The surface this binder covers is the edge of the target's C-terminal β-strand and the loop leading into it, with a pair of helices alongside. The target is a KTSC domain-containing protein, possibly just one domain of it, and the binder is a 90-residue minibinder. All structures and binding effects here are computed predictions, and nothing has been measured.

Target sequence: MAFRDFAPFTSSSIQALRYDEGTQVLQVLFNNGGVYEYYGVPARMAEEFERSESKGVFLAANLKGHYRYSRV

Starting binder: SLEEDIKRVTRLAARDLVAMGKEEFGYVLELPNGRRATASVEKKSPDDYRVEAAIYQKKTDGTDPMENYVLIKELAFNLTKKELLAIANQ

Folding the sequences together gives this model.
Amino acid sequence: MAFRDFAPFTSSSIQALRYDEGTQVLQVLFNNGGVYEYYGVPARMAEEFERSESKGVFLAANLKGHYRYSRV
Amino acid sequence: SLEEDIKRVTRLAARDLVAMGKEEFGYVLELPNGRRATASVEKKSPDDYRVEAAIYQKKTDGTDPMENYVLIKELAFNLTKKELLAIANQ
């Protein structure tokens, strides 16, 4: 299983997002170089995230406080 | 009790942060009756760790599944490395 990159987007804080459906891990690369991993993220949630208009808002509302995570 | 749930989720977050060697770890513990406990532990400096913990309740009438939890209790505090390790080993 391998990570799939989200389509390019513009965000004030997030540089890139990628998701591995097989492991259900969502990775967030922040503009400052910080990398976070969110665990147990269902594919439907990742699809909603990819379609969201604001990646920073979606992350704060739907992932933080909802899924285990760590800073890599 | 809510206090015991906060202590438990904090210990789990601290345990996993230490075991995995991470700079920050966030833990989510599912509880009975639609409740959820969360804790994050972040290394601020070699001897200063920030803990933020909360209890949420799932709303039964939520029309937006992405925002269907209500905050019940929240607290935050700092730990030294010695205190963090003590909690992680409980």
């Amino acid at each position: 299983m391998a990570f799939r990159d989200f389509a390019p987007f513009t965000s004030s804080s997030i540089q890139a997002l990628r998701y591995d459906e097989g492991t259900q891990v969502l990775q967030v690369l922040f503009n400052n170089g910080g990398v976070y991993e969110y665990y147990g993220v269902p594919a439907r949630m990742a699809e909603e995230f990819e379609r969201s208009e604001s990646k920073g808002v979606f992350l704060a509302a739907n992932l933080k406080g909802h899924y285990r995570y760590s800073r890599v | 009790s809510l206090e015991e749930d906060i202590k438990r989720v904090t210990r789990l977050a601290a345990r996993d942060l230490v075991a995995m060697g991470k700079e920050e770890f966030g833990y989510v513990l599912e509880l009975p009756n639609g409740r959820r406990a969360t804790a994050s532990v972040e290394k601020k400096s070699p001897d200063d760790y920030r803990v933020e913990a909360a209890i949420y309740q799932k709303k039964t009438d939520g029309t937006d599944p992405m925002e269907n939890y209500v905050l019940i209790k929240e607290l935050a505090f700092n730990l030294t490395k010695k205190e963090l390790l003590a909690i992680a080993n409980q």

At the start, the binder's first strand pairs with the target's, with backbone hydrogen bonds from binder Glu24 and Gly26 to target Arg71 and Tyr69, respectively. Every substitution is in the binder. Each mutant is built on and compared with the incumbent, the best design so far, and its substitutions are kept only if it ranks better.

Mutant 1 combines Val28Lys and Met66Glu. Val28, in the first strand, rests against target Gly65 and His66, while Met66, in a loop, grazes target Ala61, Asn62 and His66. The pair is predicted to diminish binding. No reliable complex emerges, so one can only suspect that new charges suit these spots poorly.

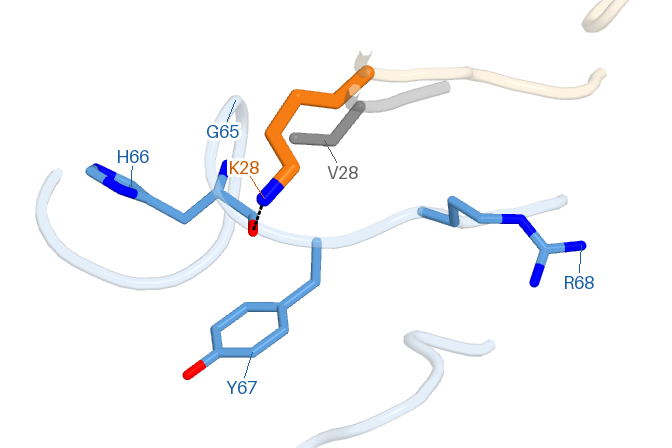
Val28Lys is shown with the old side chain in gray, the new one in orange, and target Gly65, His66, Tyr67 and Arg68 in blue. Each close-up shows one of several predicted models, with close polar atoms joined by dashes; a bond that most other predictions lack is treated as absent in the text.

In mutant 2, Lys22Met changes a loop residue lying against target Ser70, and Phe25Leu changes a first-strand residue touching target Arg68 and Ser70. It ranks worse and cannot be placed with confidence. Leucine may cover the strand less well than a flat ring, though either substitution could be responsible.

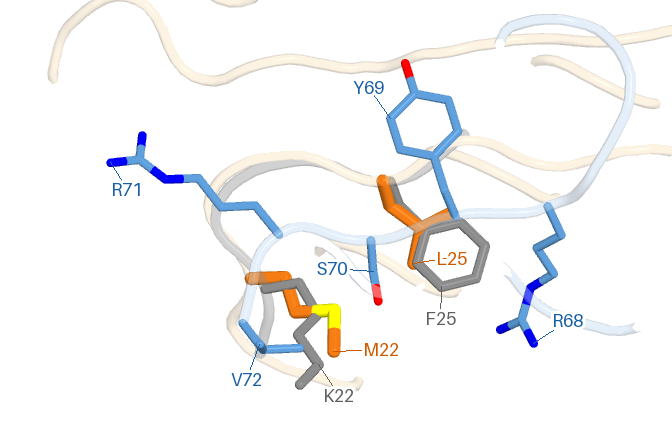
Phe25Leu and Lys22Met are shown with target residues Arg68 through Val72.

Mutant 3 alters one loop with Thr63Asp and Met66Gln. Thr63 has no lasting target contact, and Met66 only brushes the surface around target Asn62. This mutant is predicted to bind better and becomes the incumbent. Asp63 also lacks a steady partner, and Gln66 lightly touches target Met45, Glu48 and Asn62, so the contacts do not explain the gain.

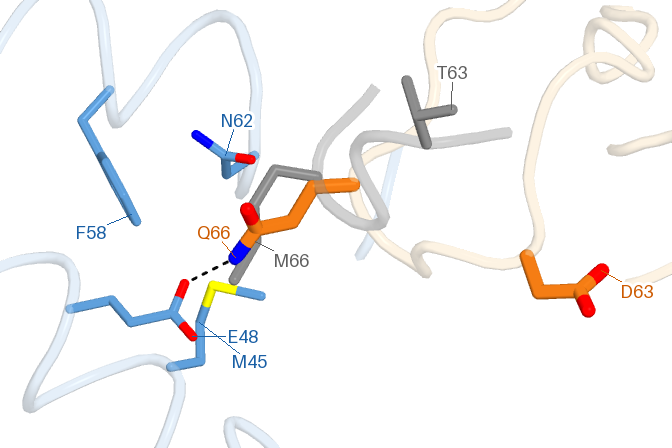
Met66Gln and Thr63Asp appear with target Met45, Glu48, Phe58 and Asn62.

Mutant 4 carries Glu24His and Lys43Tyr. In the incumbent, Glu24 hydrogen-bonds to target Tyr36 and Tyr69 and forms a salt bridge with target Arg71, which second-strand Lys43 just reaches. Binding is predicted to be weaker, with no dependable pose. Histidine probably cannot replace a carboxylate that serves both hydroxyls and a positive charge.

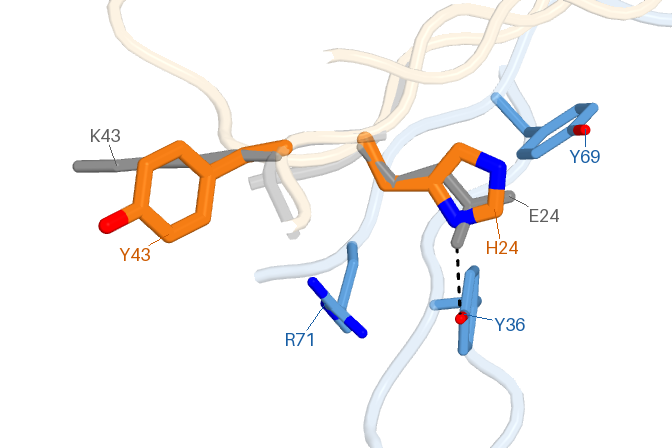
Glu24His and Lys43Tyr are drawn with target Tyr36, Tyr69 and Arg71.

Mutant 5 pairs Glu24His with Arg36Asn, replacing a second-strand arginine that lies against target His66 and hydrogen-bonds to it. The combination is predicted to be damaging, and its docking is uncertain. Asparagine may be too short to reach the histidine, but the loss of Glu24 could be explanation enough.

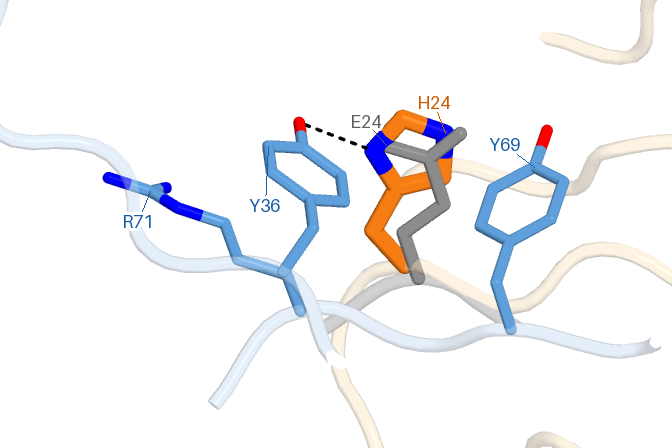
Glu24His is shown with target Tyr36, Tyr69 and Arg71.

Mutant 6 changes neighbors in the first strand, Tyr27Trp and Val28Pro. Tyr27 leans on target Arg68, and Val28 on target Gly65, His66 and Tyr67. It is predicted to bind worse and yields no trustworthy complex. Proline is a plausible cause, since it lacks a backbone NH and tends to distort strands.

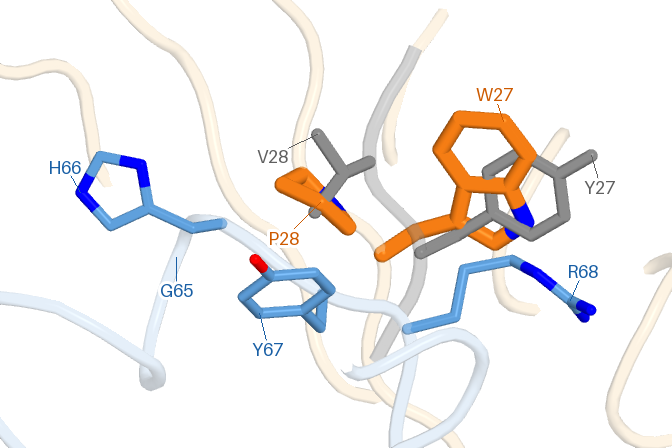
Val28Pro and Tyr27Trp appear with target residues Gly65 through Arg68.

Mutant 7 introduces Ile55Val and Gln66Ser. Ile55, in the third strand, has no consistent target contact, while Gln66 skims the target's helices. The substitutions are predicted to be tolerated, with about the same rank, so the incumbent stays. Neither new residue steadily touches the target, suggesting that the glutamine's light contacts add little.

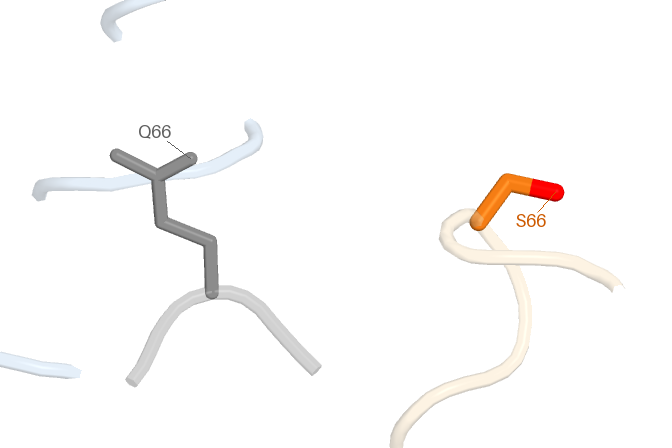
Gln66Ser is shown with the old binder laid onto the new pose.

Mutant 8 makes Glu24Asp and Phe25Glu, at the glutamate bridging target Tyr36, Tyr69 and Arg71 and the ring covering target Ser70. It ranks far worse, with no convincing pose. Aspartate keeps the charge but may lack the reach, and a charged residue may be a poor stand-in for the ring.

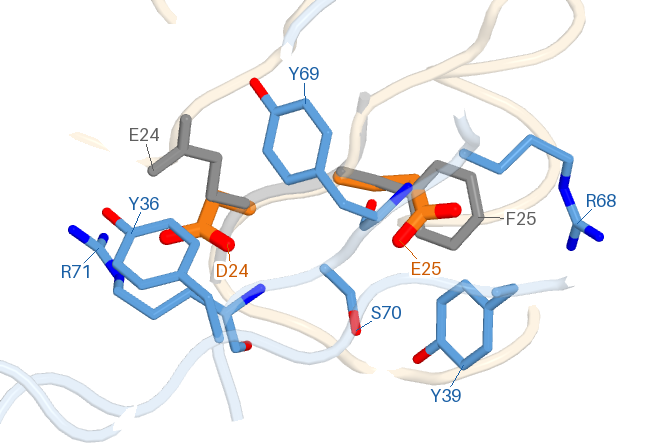
Glu24Asp and Phe25Glu, laid onto the earlier design's pose, are shown with target Tyr36, Tyr39 and Arg68 through Arg71.

Mutant 9 alters the second strand with Arg36Ala and Glu42Lys. Arg36 engages target His66, and Glu42 forms a salt bridge with target Arg71. This mutant is predicted to bind more weakly. Its placement is unresolved, but alanine cannot supply the side-chain hydrogen bond, and lysine may repel the target's arginine.

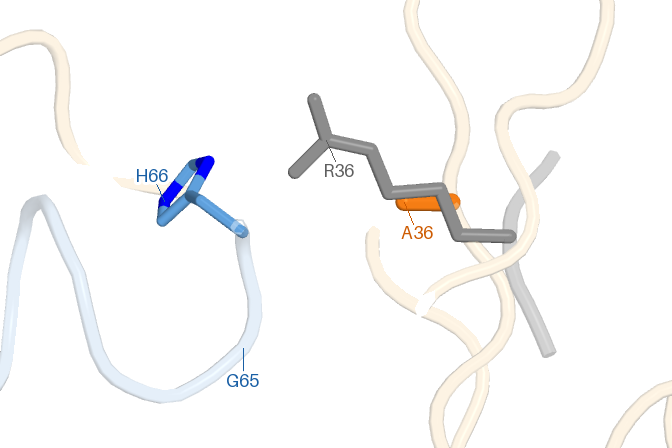
Arg36Ala is drawn with target Gly65 and His66.

Mutant 10 combines Asp16Lys, at a helix position that grazes target Arg68, with Arg36Tyr, at the contact with target His66. Together they are predicted to diminish binding sharply. With no reliable complex to inspect, charge repulsion and an ill-fitting rigid ring are both possibilities.

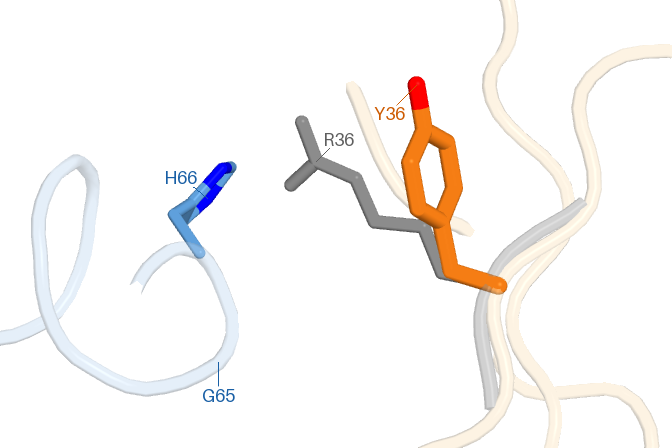
Arg36Tyr, laid onto the earlier design's pose, appears with target Gly65 and His66.

In mutant 11, Glu23Trp and Glu42Leu replace a loop glutamate and a strand glutamate, both salt-bridged to target Arg71. It ranks worse and has no well-defined pose. That arginine seems to prefer acidic neighbors to hydrophobic ones.

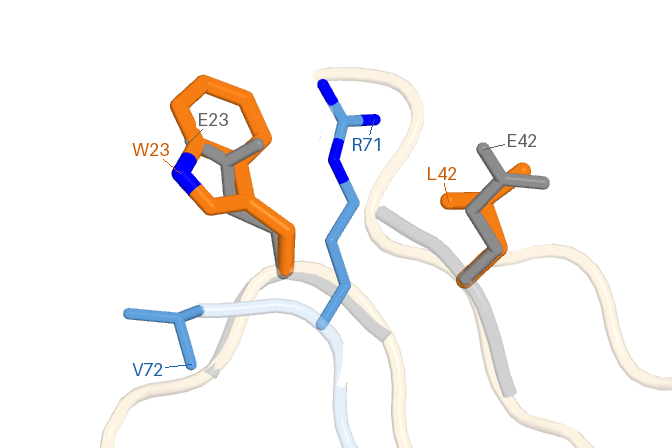
Glu23Trp and Glu42Leu are shown with target Arg71 and Val72.

Mutant 12 carries Thr38Ser and Gln66Ala. Thr38, in the second strand, sits against target Gly65, and Gln66 brushes target Met45, Glu48 and Asn62. The pair is predicted to boost binding greatly, giving a new incumbent. Ser38 keeps the glycine contact, while Ala66 settles against target Ala61 and hydrogen-bonds through its backbone to target Asn62. Binder Tyr56 now reaches target Gly65 and His66, and binder Ser40 meets target Tyr69, although binder Val28 leaves the glycine. Smaller side chains may let the surfaces fit more closely, but neither substitution can be credited alone.

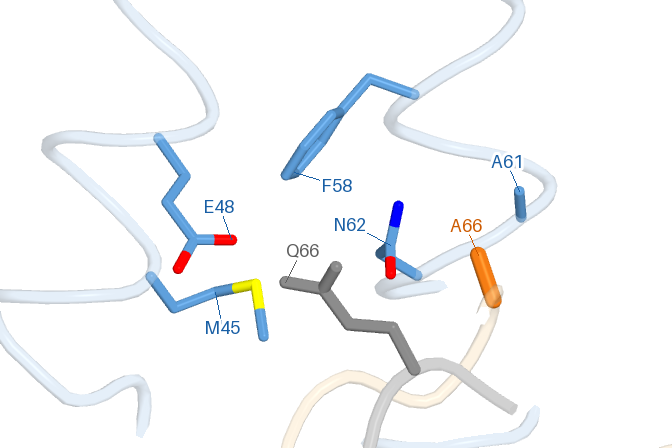
Gln66Ala appears with target Met45, Glu48, Phe58, Ala61 and Asn62.

Mutant 13 makes Lys22Asp and Asp64Ile. Lys22 touches target Ser70, while Asp64, in the loop facing the helices, forms a salt bridge with target Arg44 but sits near the like charge of target Glu48. Predicted binding is essentially unchanged, and the incumbent remains. Ile64 rests on target Glu48, and Asp22 only grazes target Ser70 and Arg71. Elsewhere, binder Pro65 meets target Met45 and binder Tyr27 hydrogen-bonds to target Arg68, which loses its salt bridge with binder Asp16. Such gains and losses may cancel.

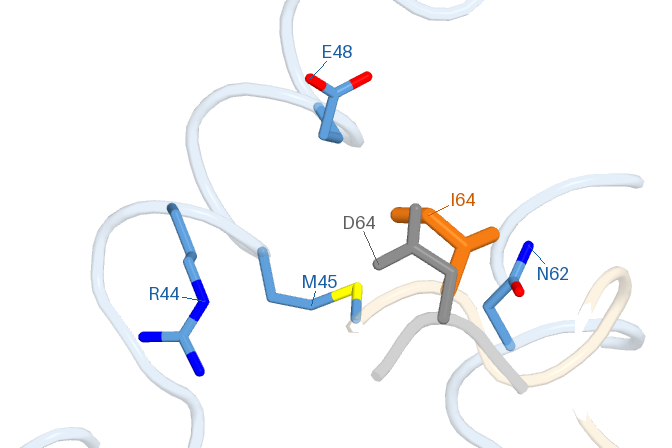
Asp64Ile is drawn with target Arg44, Met45, Glu48 and Asn62.

Mutant 14 pairs Phe25His with Ser38Thr, at residues lying against target Ser70 and Gly65, respectively. It is predicted to bind far more weakly. His25 hydrogen-bonds to target Ser70 and the backbone of target Tyr69, but Thr38 scarcely reaches target Gly65. Binder Tyr56 loses that glycine too, and binder Ser40 loses target Tyr69. This undoes part of the fit seen in mutant 12, hinting that threonine's extra methyl gets in the way, though losing the phenyl ring may also matter.

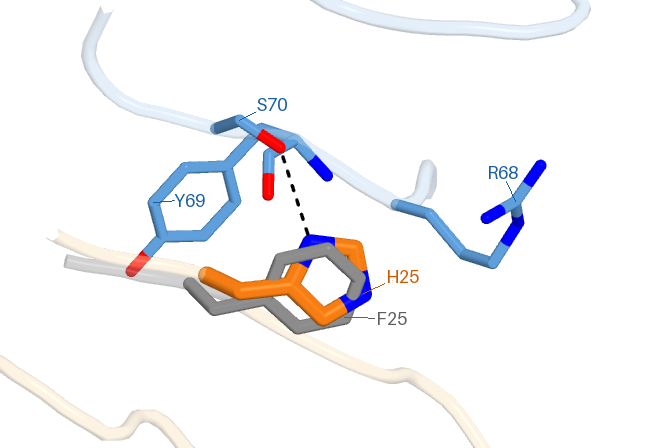
Phe25His is shown with target Arg68, Tyr69 and Ser70.

Mutant 15 introduces Tyr27Trp and Tyr56His. Tyr27 is in only glancing contact with target Arg68, and third-strand Tyr56 covers target Gly65 and His66. The mutant ranks far worse. Trp27 lies more fully against the arginine, but His56 has no steady target contact, and binder Glu24 no longer presses against target Tyr36. Uncovering the target's loop is a likely cost, although Trp27, also present in mutant 6, cannot be cleared.

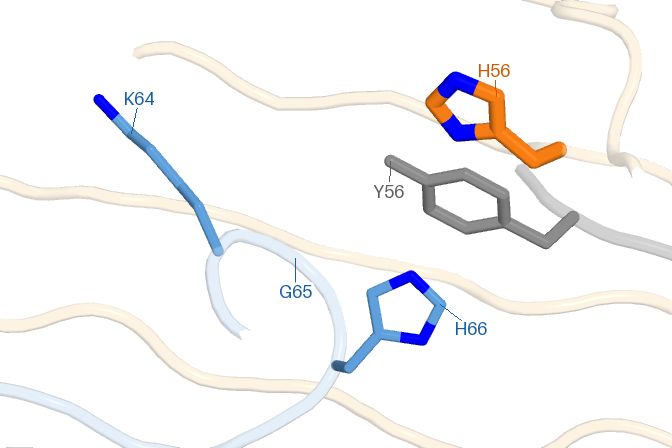
Tyr56His appears with target Lys64, Gly65 and His66.

Mutant 16 combines Asp16Glu and Asp64Leu. Asp16 forms a salt bridge with target Arg68, and Asp64 forms one with target Arg44 while lying near target Glu48. It is predicted to bind more tightly and becomes the incumbent. Glu16 has no lasting contact, whereas Leu64 nestles among target Met45, Glu48, Phe58 and Asn62. Binder Tyr27 and Asp63 pick up contacts with target Arg68 and Arg44, respectively. Leucine plausibly relieves repulsion and fills a partly hydrophobic patch better than isoleucine does, though the two come with different accompanying substitutions.

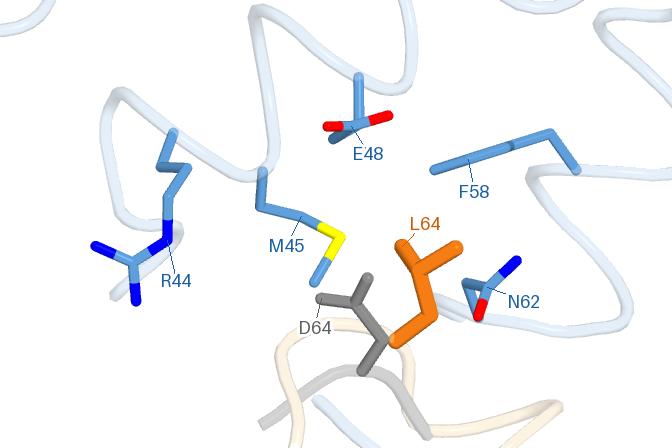
Asp64Leu is drawn with target Arg44, Met45, Glu48, Phe58 and Asn62.

Mutant 16 is the best design overall and ranks far better than the start, from which it differs by Asp16Glu, Thr38Ser, Thr63Asp, Asp64Leu and Met66Ala.

Final binder: SLEEDIKRVTRLAARELVAMGKEEFGYVLELPNGRRASASVEKKSPDDYRVEAAIYQKKTDGDLPAENYVLIKELAFNLTKKELLAIANQ

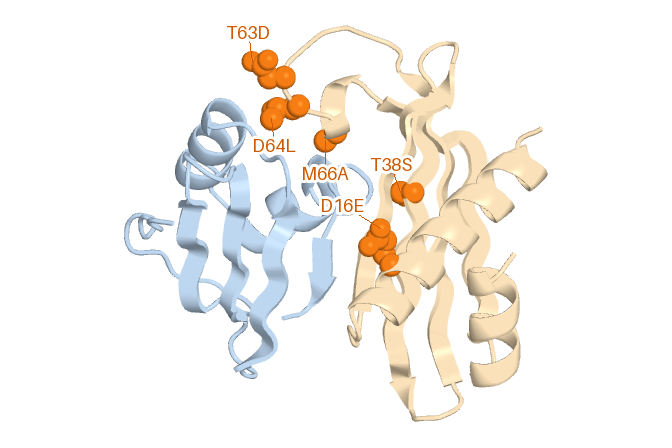
The whole final complex is shown with the target in pale blue, the binder in pale orange, and side chains that differ from the start as orange spheres.

Because the substitutions come in pairs, preferences at single positions remain inferences. The predictions favor an intact binder strand paired with target Tyr69 through Arg71. On the binder, they favor glutamate at 24 to reach target Tyr36 and Tyr69, acidic neighbors at 23 and 42, phenylalanine at 25, tyrosine at 27 and valine at 28. Over target Gly65 and His66, they favor the binder's long, hydrogen-bonding Arg36, small Ser38 and broad aromatic Tyr56. Against the helices, they favor a binder loop with Asp63 beside target Arg44, hydrophobic Leu64 on target Met45 and Phe58, and compact Ala66 on target Ala61.

The predictions disfavor shortening or replacing binder Glu24, putting proline or new charges in the pairing strand, giving up binder Arg36, and stripping acidic residues from around target Arg71. They also suggest that added hydrogen bonds need not make up for a looser fit around target Gly65.